The starting design is an 87-residue helical minibinder that lays its first helix along large ribosomal subunit protein uL13 from Nitratidesulfovibrio vulgaris, with its second and third helices adding flanking contacts. All structures and binding changes here come from a predictive model and are not measured.

Target sequence: MKTFSPTPENINREWFVVDASDLVLGRLATQITHRLRGKHKPEFAPHMDNGDFIVVVNCEKIKVTGNKLADKKYYRHSGYVGGLHEITLEKLLASHPERVLMNAVRGMLPKNRLGRAMLKKLKVYAGPEHPHAAQNPQPLAIKY

Starting binder sequence: GEEEMSPEERIISIIIFELMVQEMIEALKKRGKSNKEILAYLREEFKDFVKGMGFTPEEAKEVAEDLLEAFGGDEEAAKEFEEFLLQ

Modelled complex:
Amino acid sequence: MKTFSPTPENINREWFVVDASDLVLGRLATQITHRLRGKHKPEFAPHMDNGDFIVVVNCEKIKVTGNKLADKKYYRHSGYVGGLHEITLEKLLASHPERVLMNAVRGMLPKNRLGRAMLKKLKVYAGPEHPHAAQNPQPLAIKY
Amino acid sequence: GEEEMSPEERIISIIIFELMVQEMIEALKKRGKSNKEILAYLREEFKDFVKGMGFTPEEAKEVAEDLLEAFGGDEEAAKEFEEFLLQ
Repeated sequence: MKTFSPTPENINREWFVVDASDLVLGRLATQITHRLRGKHKPEFAPHMDNGDFIVVVNCEKIKVTGNKLADKKYYRHSGYVGGLHEITLEKLLASHPERVLMNAVRGMLPKNRLGRAMLKKLKVYAGPEHPHAAQNPQPLAIKY
Repeated sequence: GEEEMSPEERIISIIIFELMVQEMIEALKKRGKSNKEILAYLREEFKDFVKGMGFTPEEAKEVAEDLLEAFGGDEEAAKEFEEFLLQ
């Protein structure tokens, strides 16, 4: 008997996929964030706030603008002799592309339970593949 | 605690923040917004981020200096942004 329990058909959840290739980090992060937050109050739009998921692929191919800031060097110390590490956004994208996008979106979401729930629905992957084929995610166009 | 950032995570967050702010300033200037209007937008958009980061004076100065060109060389706007970071 299924009338007394929620089913996937009773929860209107949609999955979207974005190919991040050649997209600018800030514009991508902003539009993902706006989509996760919705145009109306998320608390009053149950079907829009019902766990729509955003899948990002090729996150290592995200572009950054402002070459001066992208090339700016930061140094991290590992605590060992010779442990000084040069950090640039270019190197961060090469080593931790999924963290770069997740951190950008996290920085734009509320620092509360709702914001953390929104962030959990963002799935970010390097390379062209993702494990969500069964959900049949639909293409999401990022507007410039 | 779980909200504490490692030094590496802090550096990454600041780099990403600076880039997002630069891109927003440039986009808003293309829409004809003044630096005063842009600062009002940035204060509202990033107030929670800024509160959560707890920027040091040195970090805030460096970020504001990096963004001076984006403000069109407007030193007063850059200083106002620096002061926002320290709230």

On binder helix 1, Ile11, Ile12, Ile15, Ile16, Leu19 and Met20 cover a largely nonpolar target surface that includes Tyr74, Leu89, Val100 and Met108. Binder Glu8 pairs with target Arg76, and binder Glu62 and Asp66 with target Lys72. Each step substitutes binder residues in the current lead, initially this design, and is judged against it.

Per the model, I16Y probably impairs recognition of the target severely. Binder Ile16 rests against target Val100 and Ala104, whereas the tyrosine variant cannot be placed reliably. The ring is likely too bulky to fit against this target helix.

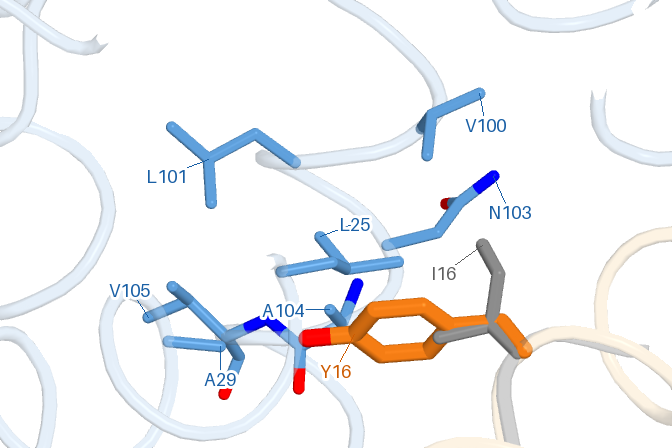
I16Y laid onto the earlier pose near target Val100 and Ala104, with the old side chain gray, the new one orange and target residues blue. Only one of the repeated predictions is pictured each time, with dashes for its possible hydrogen bonds; the description keeps to bonds found in a majority of the models.

When D66P is applied, predicted binding is essentially unchanged. Proline still touches target Leu69 but gives up the salt bridge to target Lys72. Binder Glu18 picks up that lysine, which may compensate.

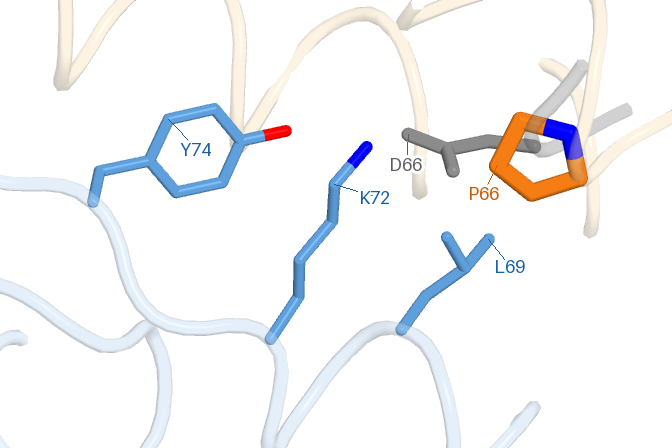
D66P beside target Leu69, Lys72 and Tyr74.

The binder with I11L is modelled as a hit comparable to the current lead. Leucine keeps isoleucine's contacts with target Tyr74 and Ile87 and drops the one with Arg76, apparently at little cost. The starting design stays in place.

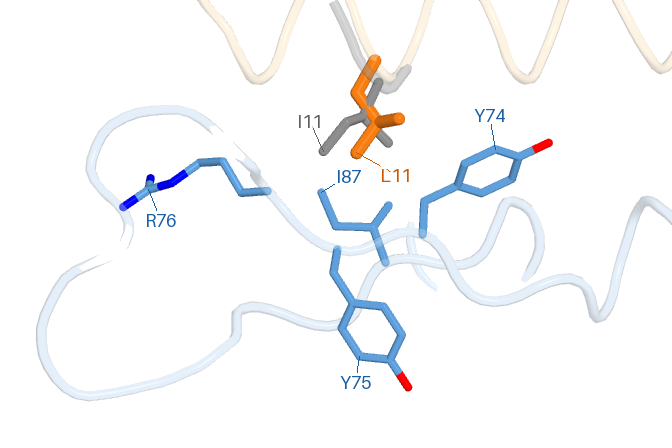
I11L near target Tyr74, Arg76 and Ile87.

Where I15M/E69K is made, predicted affinity climbs, and this variant becomes the current lead. Binder Ile15 touches target Tyr74 and Leu89; the longer, flexible methionine also reaches Ile87 and Thr88. Binder Lys69 puts a like charge near target Lys68, so fuller packing seems the likelier cause, though neither substitution is tested alone. Binder Glu18 also gains a salt bridge to target Lys72.

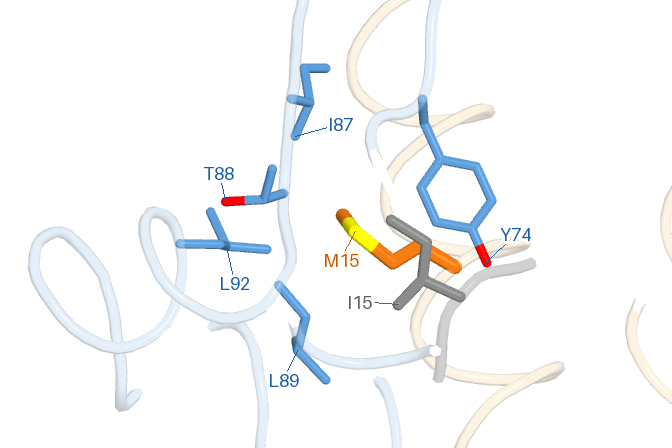
I15M among target Tyr74, Ile87, Thr88 and Leu89.

For E9Y/E18Y, the computed verdict is a loss. Binder Tyr9 finds a new contact with target Arg99. At binder position 18, tyrosine stays against target Leu69 but forfeits glutamate's salt bridge to Lys72 and hydrogen bond to Tyr74, which may outweigh the added packing.

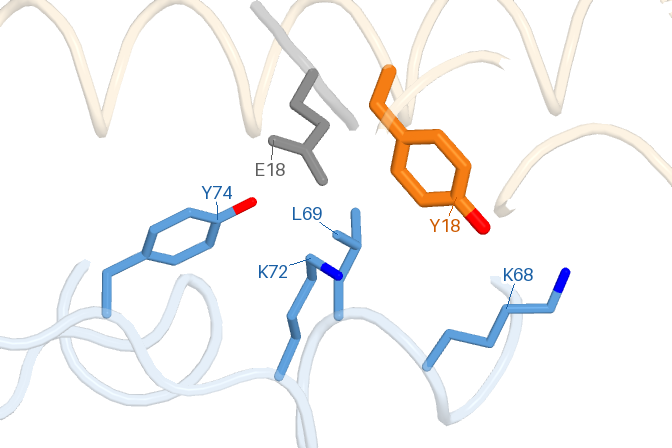
E18Y beside target Leu69, Lys72 and Tyr74.

Swapping in M15E/E58N is expected to give a weaker binder. Of methionine's target partners, glutamate retains only Tyr74, and binder Glu8 lets go of target Arg76. Binder position 58 has no lasting contact either way, so the probable trouble is a charge placed on a nonpolar patch.

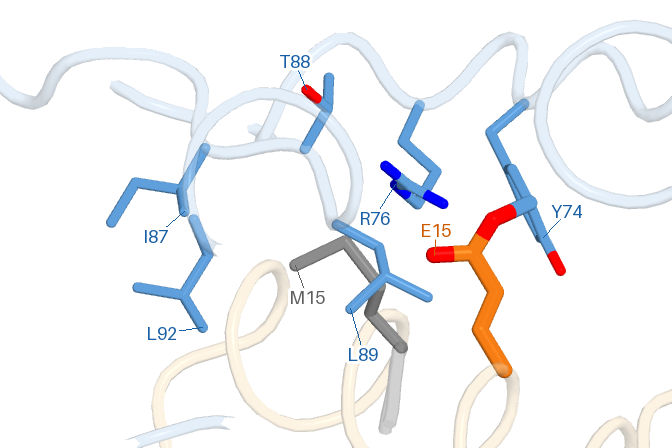
M15E facing target Tyr74, Ile87 and Leu89.

According to the model, E18L/D48Q probably impairs recognition. Like tyrosine, binder Leu18 touches target Leu69 without the polar bonds to Lys72 and Tyr74, while binder position 48 has no consistent partner before or after. Both steps suggest that packing cannot replace the carboxylate at position 18.

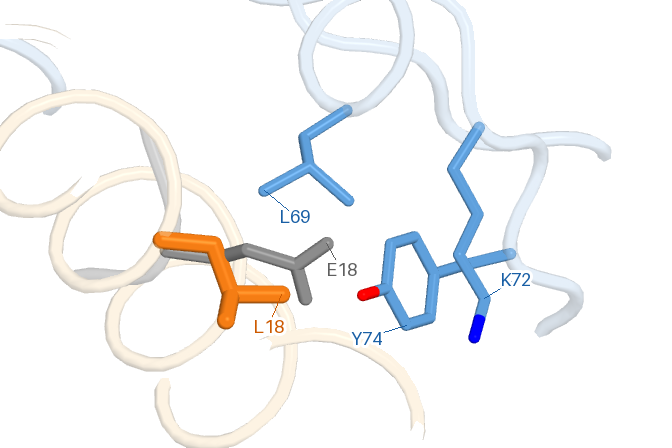
E18L beside target Leu69, Lys72 and Tyr74.

When S13L/M15F is applied, binding is predicted to weaken. Binder Leu13 reaches target Gly107, where serine only grazes Asn103. Binder Phe15 lies against target Lys72 and Tyr74 and abandons Ile87, Thr88 and Leu89, perhaps because a rigid ring cannot follow the surface as methionine does.

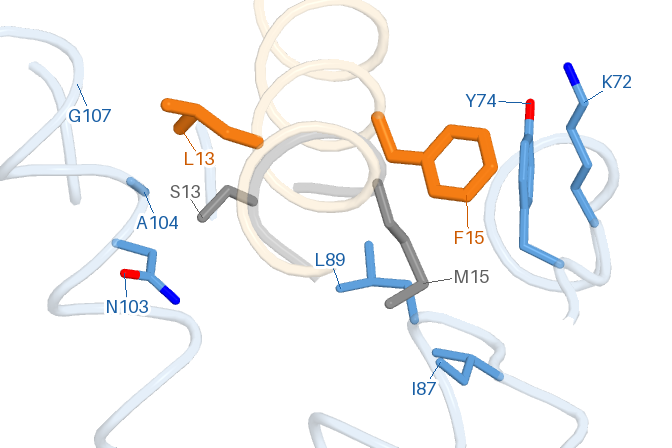
S13L/M15F with target Lys72, Tyr74, Asn103 and Gly107.

The binder with F46M is modelled as a far stronger hit and becomes the current lead. Binder Phe46, on helix 2, presses on target Met108, which methionine only brushes. Meanwhile binder Phe49 gains a backbone-to-backbone hydrogen bond with target Gly107, and binder Met20 reaches target Leu25. Removing the ring plausibly lets the neighboring residues settle closer. The gain comes despite binder Glu18 losing its bridge to target Lys72.

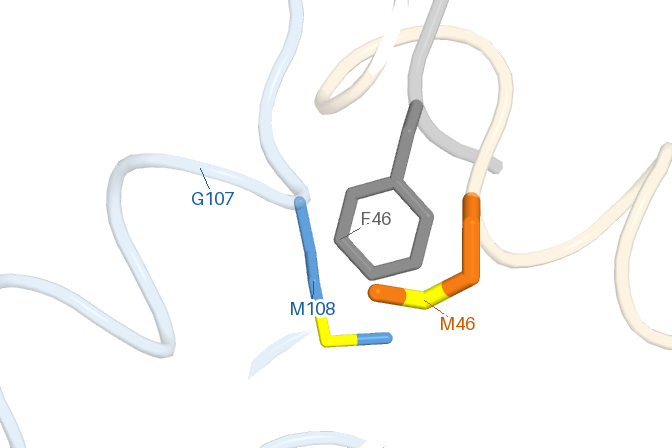
F46M next to target Gly107 and Met108.

Where I12Q/E45N is made, predicted affinity slips. Binder Gln12 still meets target Leu92, but brings a polar amide to a hydrophobic contact. Binder Asn45 lacks glutamate's hydrogen bond to target His34, and binder Glu8 loses a salt bridge to target Arg99. Either substitution could be responsible.

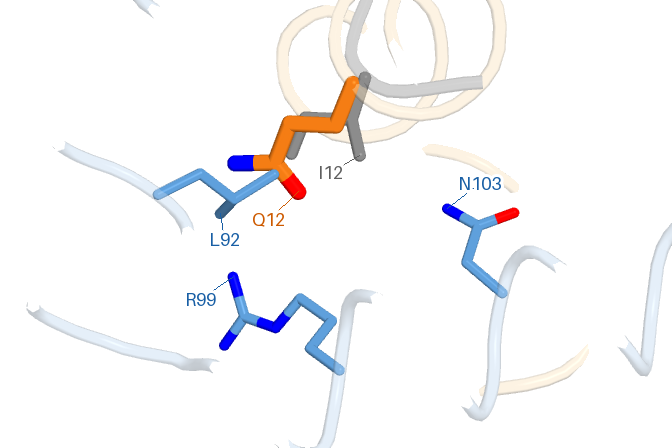
I12Q near target Leu92, Arg99 and Asn103.

For E8H, the model's verdict is a loss. Binder Glu8 forms salt bridges with target Arg76 and Arg99, while histidine merely leans on target Ile87. This lone substitution suggests that the basic patch prefers an acidic partner.

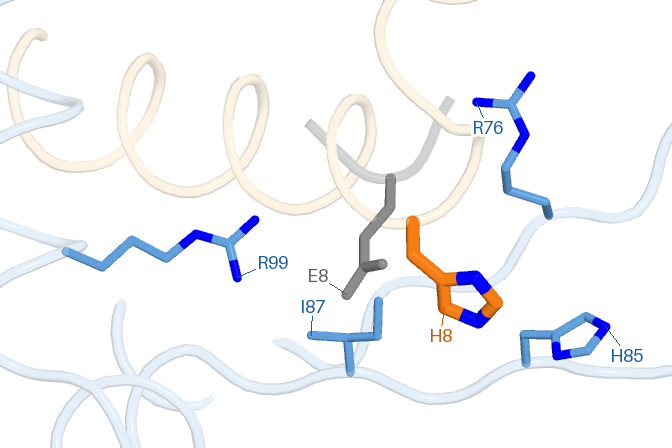
E8H among target Arg76, Ile87 and Arg99.

Swapping in I16Y/Q22V is predicted to leave a far weaker binder. In the current lead, Ile16 fits against target Val100, Asn103 and Ala104, and binder Gln22 against target Leu69; the variant has no dependable binding mode. Tyrosine alone has the same effect on the starting design, so little can be inferred about valine.

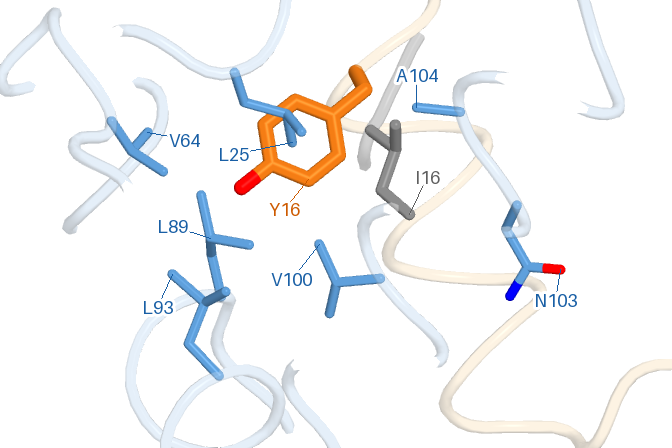
I16Y near target Val100, Asn103 and Ala104.

Per the model, E3W/I16A probably leaves recognition intact. Binder Ala16 keeps only target Ala104, while binder Trp3, at a previously unengaged loop position, lies against target Arg106, Lys111 and Arg116. The new packing may offset the old, or a small residue may simply be tolerated at position 16. Neither substitution is carried forward.

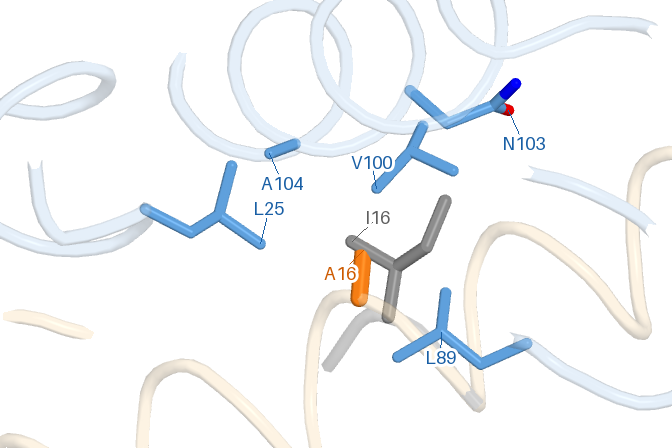
I16A facing target Val100, Asn103 and Ala104.

When S13N/L19V is applied, binding is expected to strengthen, and both substitutions join the current lead. Binder Asn13 preserves the hydrogen bond that serine by now makes to target Asn103. Binder Val19 keeps target Val64 and Leu89 and adds Leu69, while binder Ile14 comes against target Tyr74. The shorter branched side chain may seat helix 1 more snugly, but the credit cannot be divided.

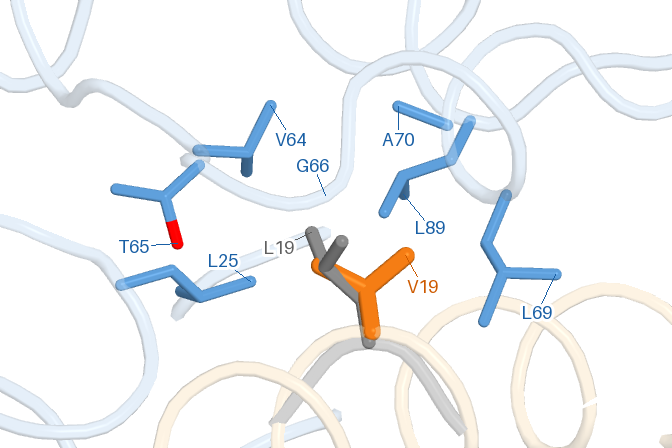
L19V among target Val64, Leu69 and Leu89.

The binder with Y41P is a predicted hit on a par with the current lead, which is retained. Binder Tyr41 only skims target Thr30, so little is lost when proline makes no regular contact. Proline often disrupts helices, yet no penalty shows here.

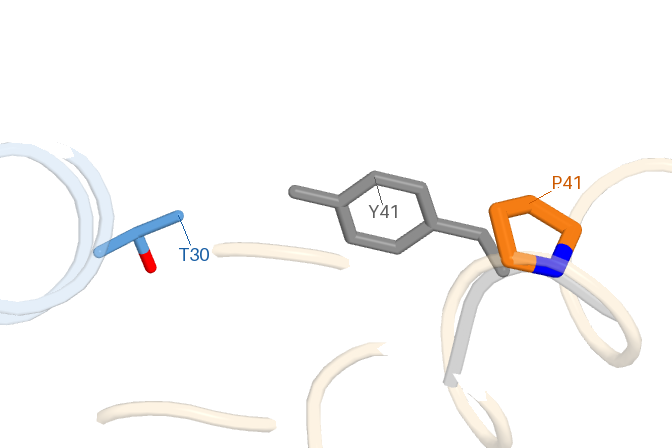
Y41P near target Thr30.

Where F49L/L67V is made, predicted affinity falls sharply. Binder Leu49 touches target Met108 but loses phenylalanine's packing and backbone hydrogen bond with Gly107, and several helix 1 contacts disappear too. Binder Val67 sheds only a glancing contact with target Leu69. The ring may hold the backbone in bonding position, though valine could also disturb helix 3.

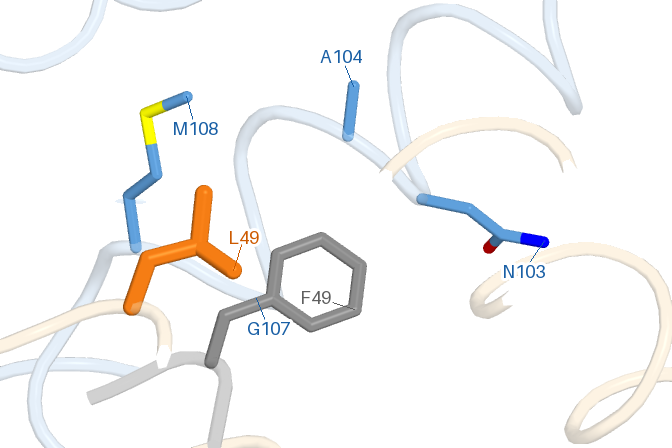
F49L beside target Gly107 and Met108.

For I11M, the computed verdict is neutral, and the current lead stands. Methionine keeps target Tyr74 and trades Arg76 for Ile87, while binder Ile14 leaves that tyrosine. As with leucine, the site seems tolerant of different nonpolar shapes.

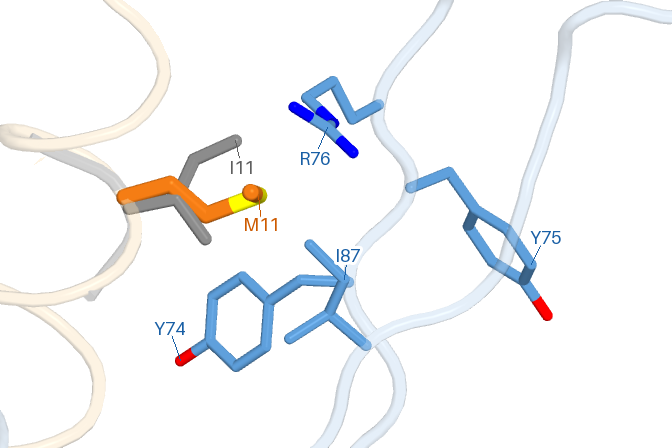
I11M near target Tyr74, Arg76 and Ile87.

The best design overall carries S13N/I15M/L19V/F46M/E69K. Its interface is modelled with confidence, and it is predicted to bind far better than the start.

Final binder sequence: GEEEMSPEERIINIMIFEVMVQEMIEALKKRGKSNKEILAYLREEMKDFVKGMGFTPEEAKEVAEDLLKAFGGDEEAAKEFEEFLLQ

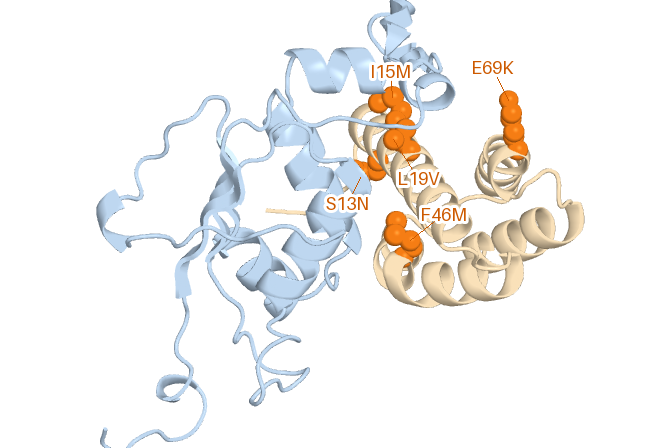
The final complex, with the target pale blue, the binder pale orange and side chains that differ from the start as orange spheres.

Against this target, the predictions favor a helix with a nonpolar, nonaromatic face. Binder Met15 spans target Tyr74, Ile87 and Leu89, binder Ile16 fits against target Val100 and Ala104, and binder Ile12, Val19 and Met20 extend the strip. Binder position 11 accepts isoleucine, leucine or methionine. On helix 2, the model prefers methionine to phenylalanine at 46, with binder Phe49 held against target Gly107.

Around that core, the favored binder residues are polar: Glu8 for target Arg76 and Arg99, Glu18 to hydrogen-bond with target Tyr74, and Asn13 for target Asn103. The clearest things to avoid in the binder are a large ring at 16 and loss of the acid at 8. Paired substitutions also argue, less firmly, against glutamate or phenylalanine at 15, glutamine at 12, and replacing Glu18 or Phe49.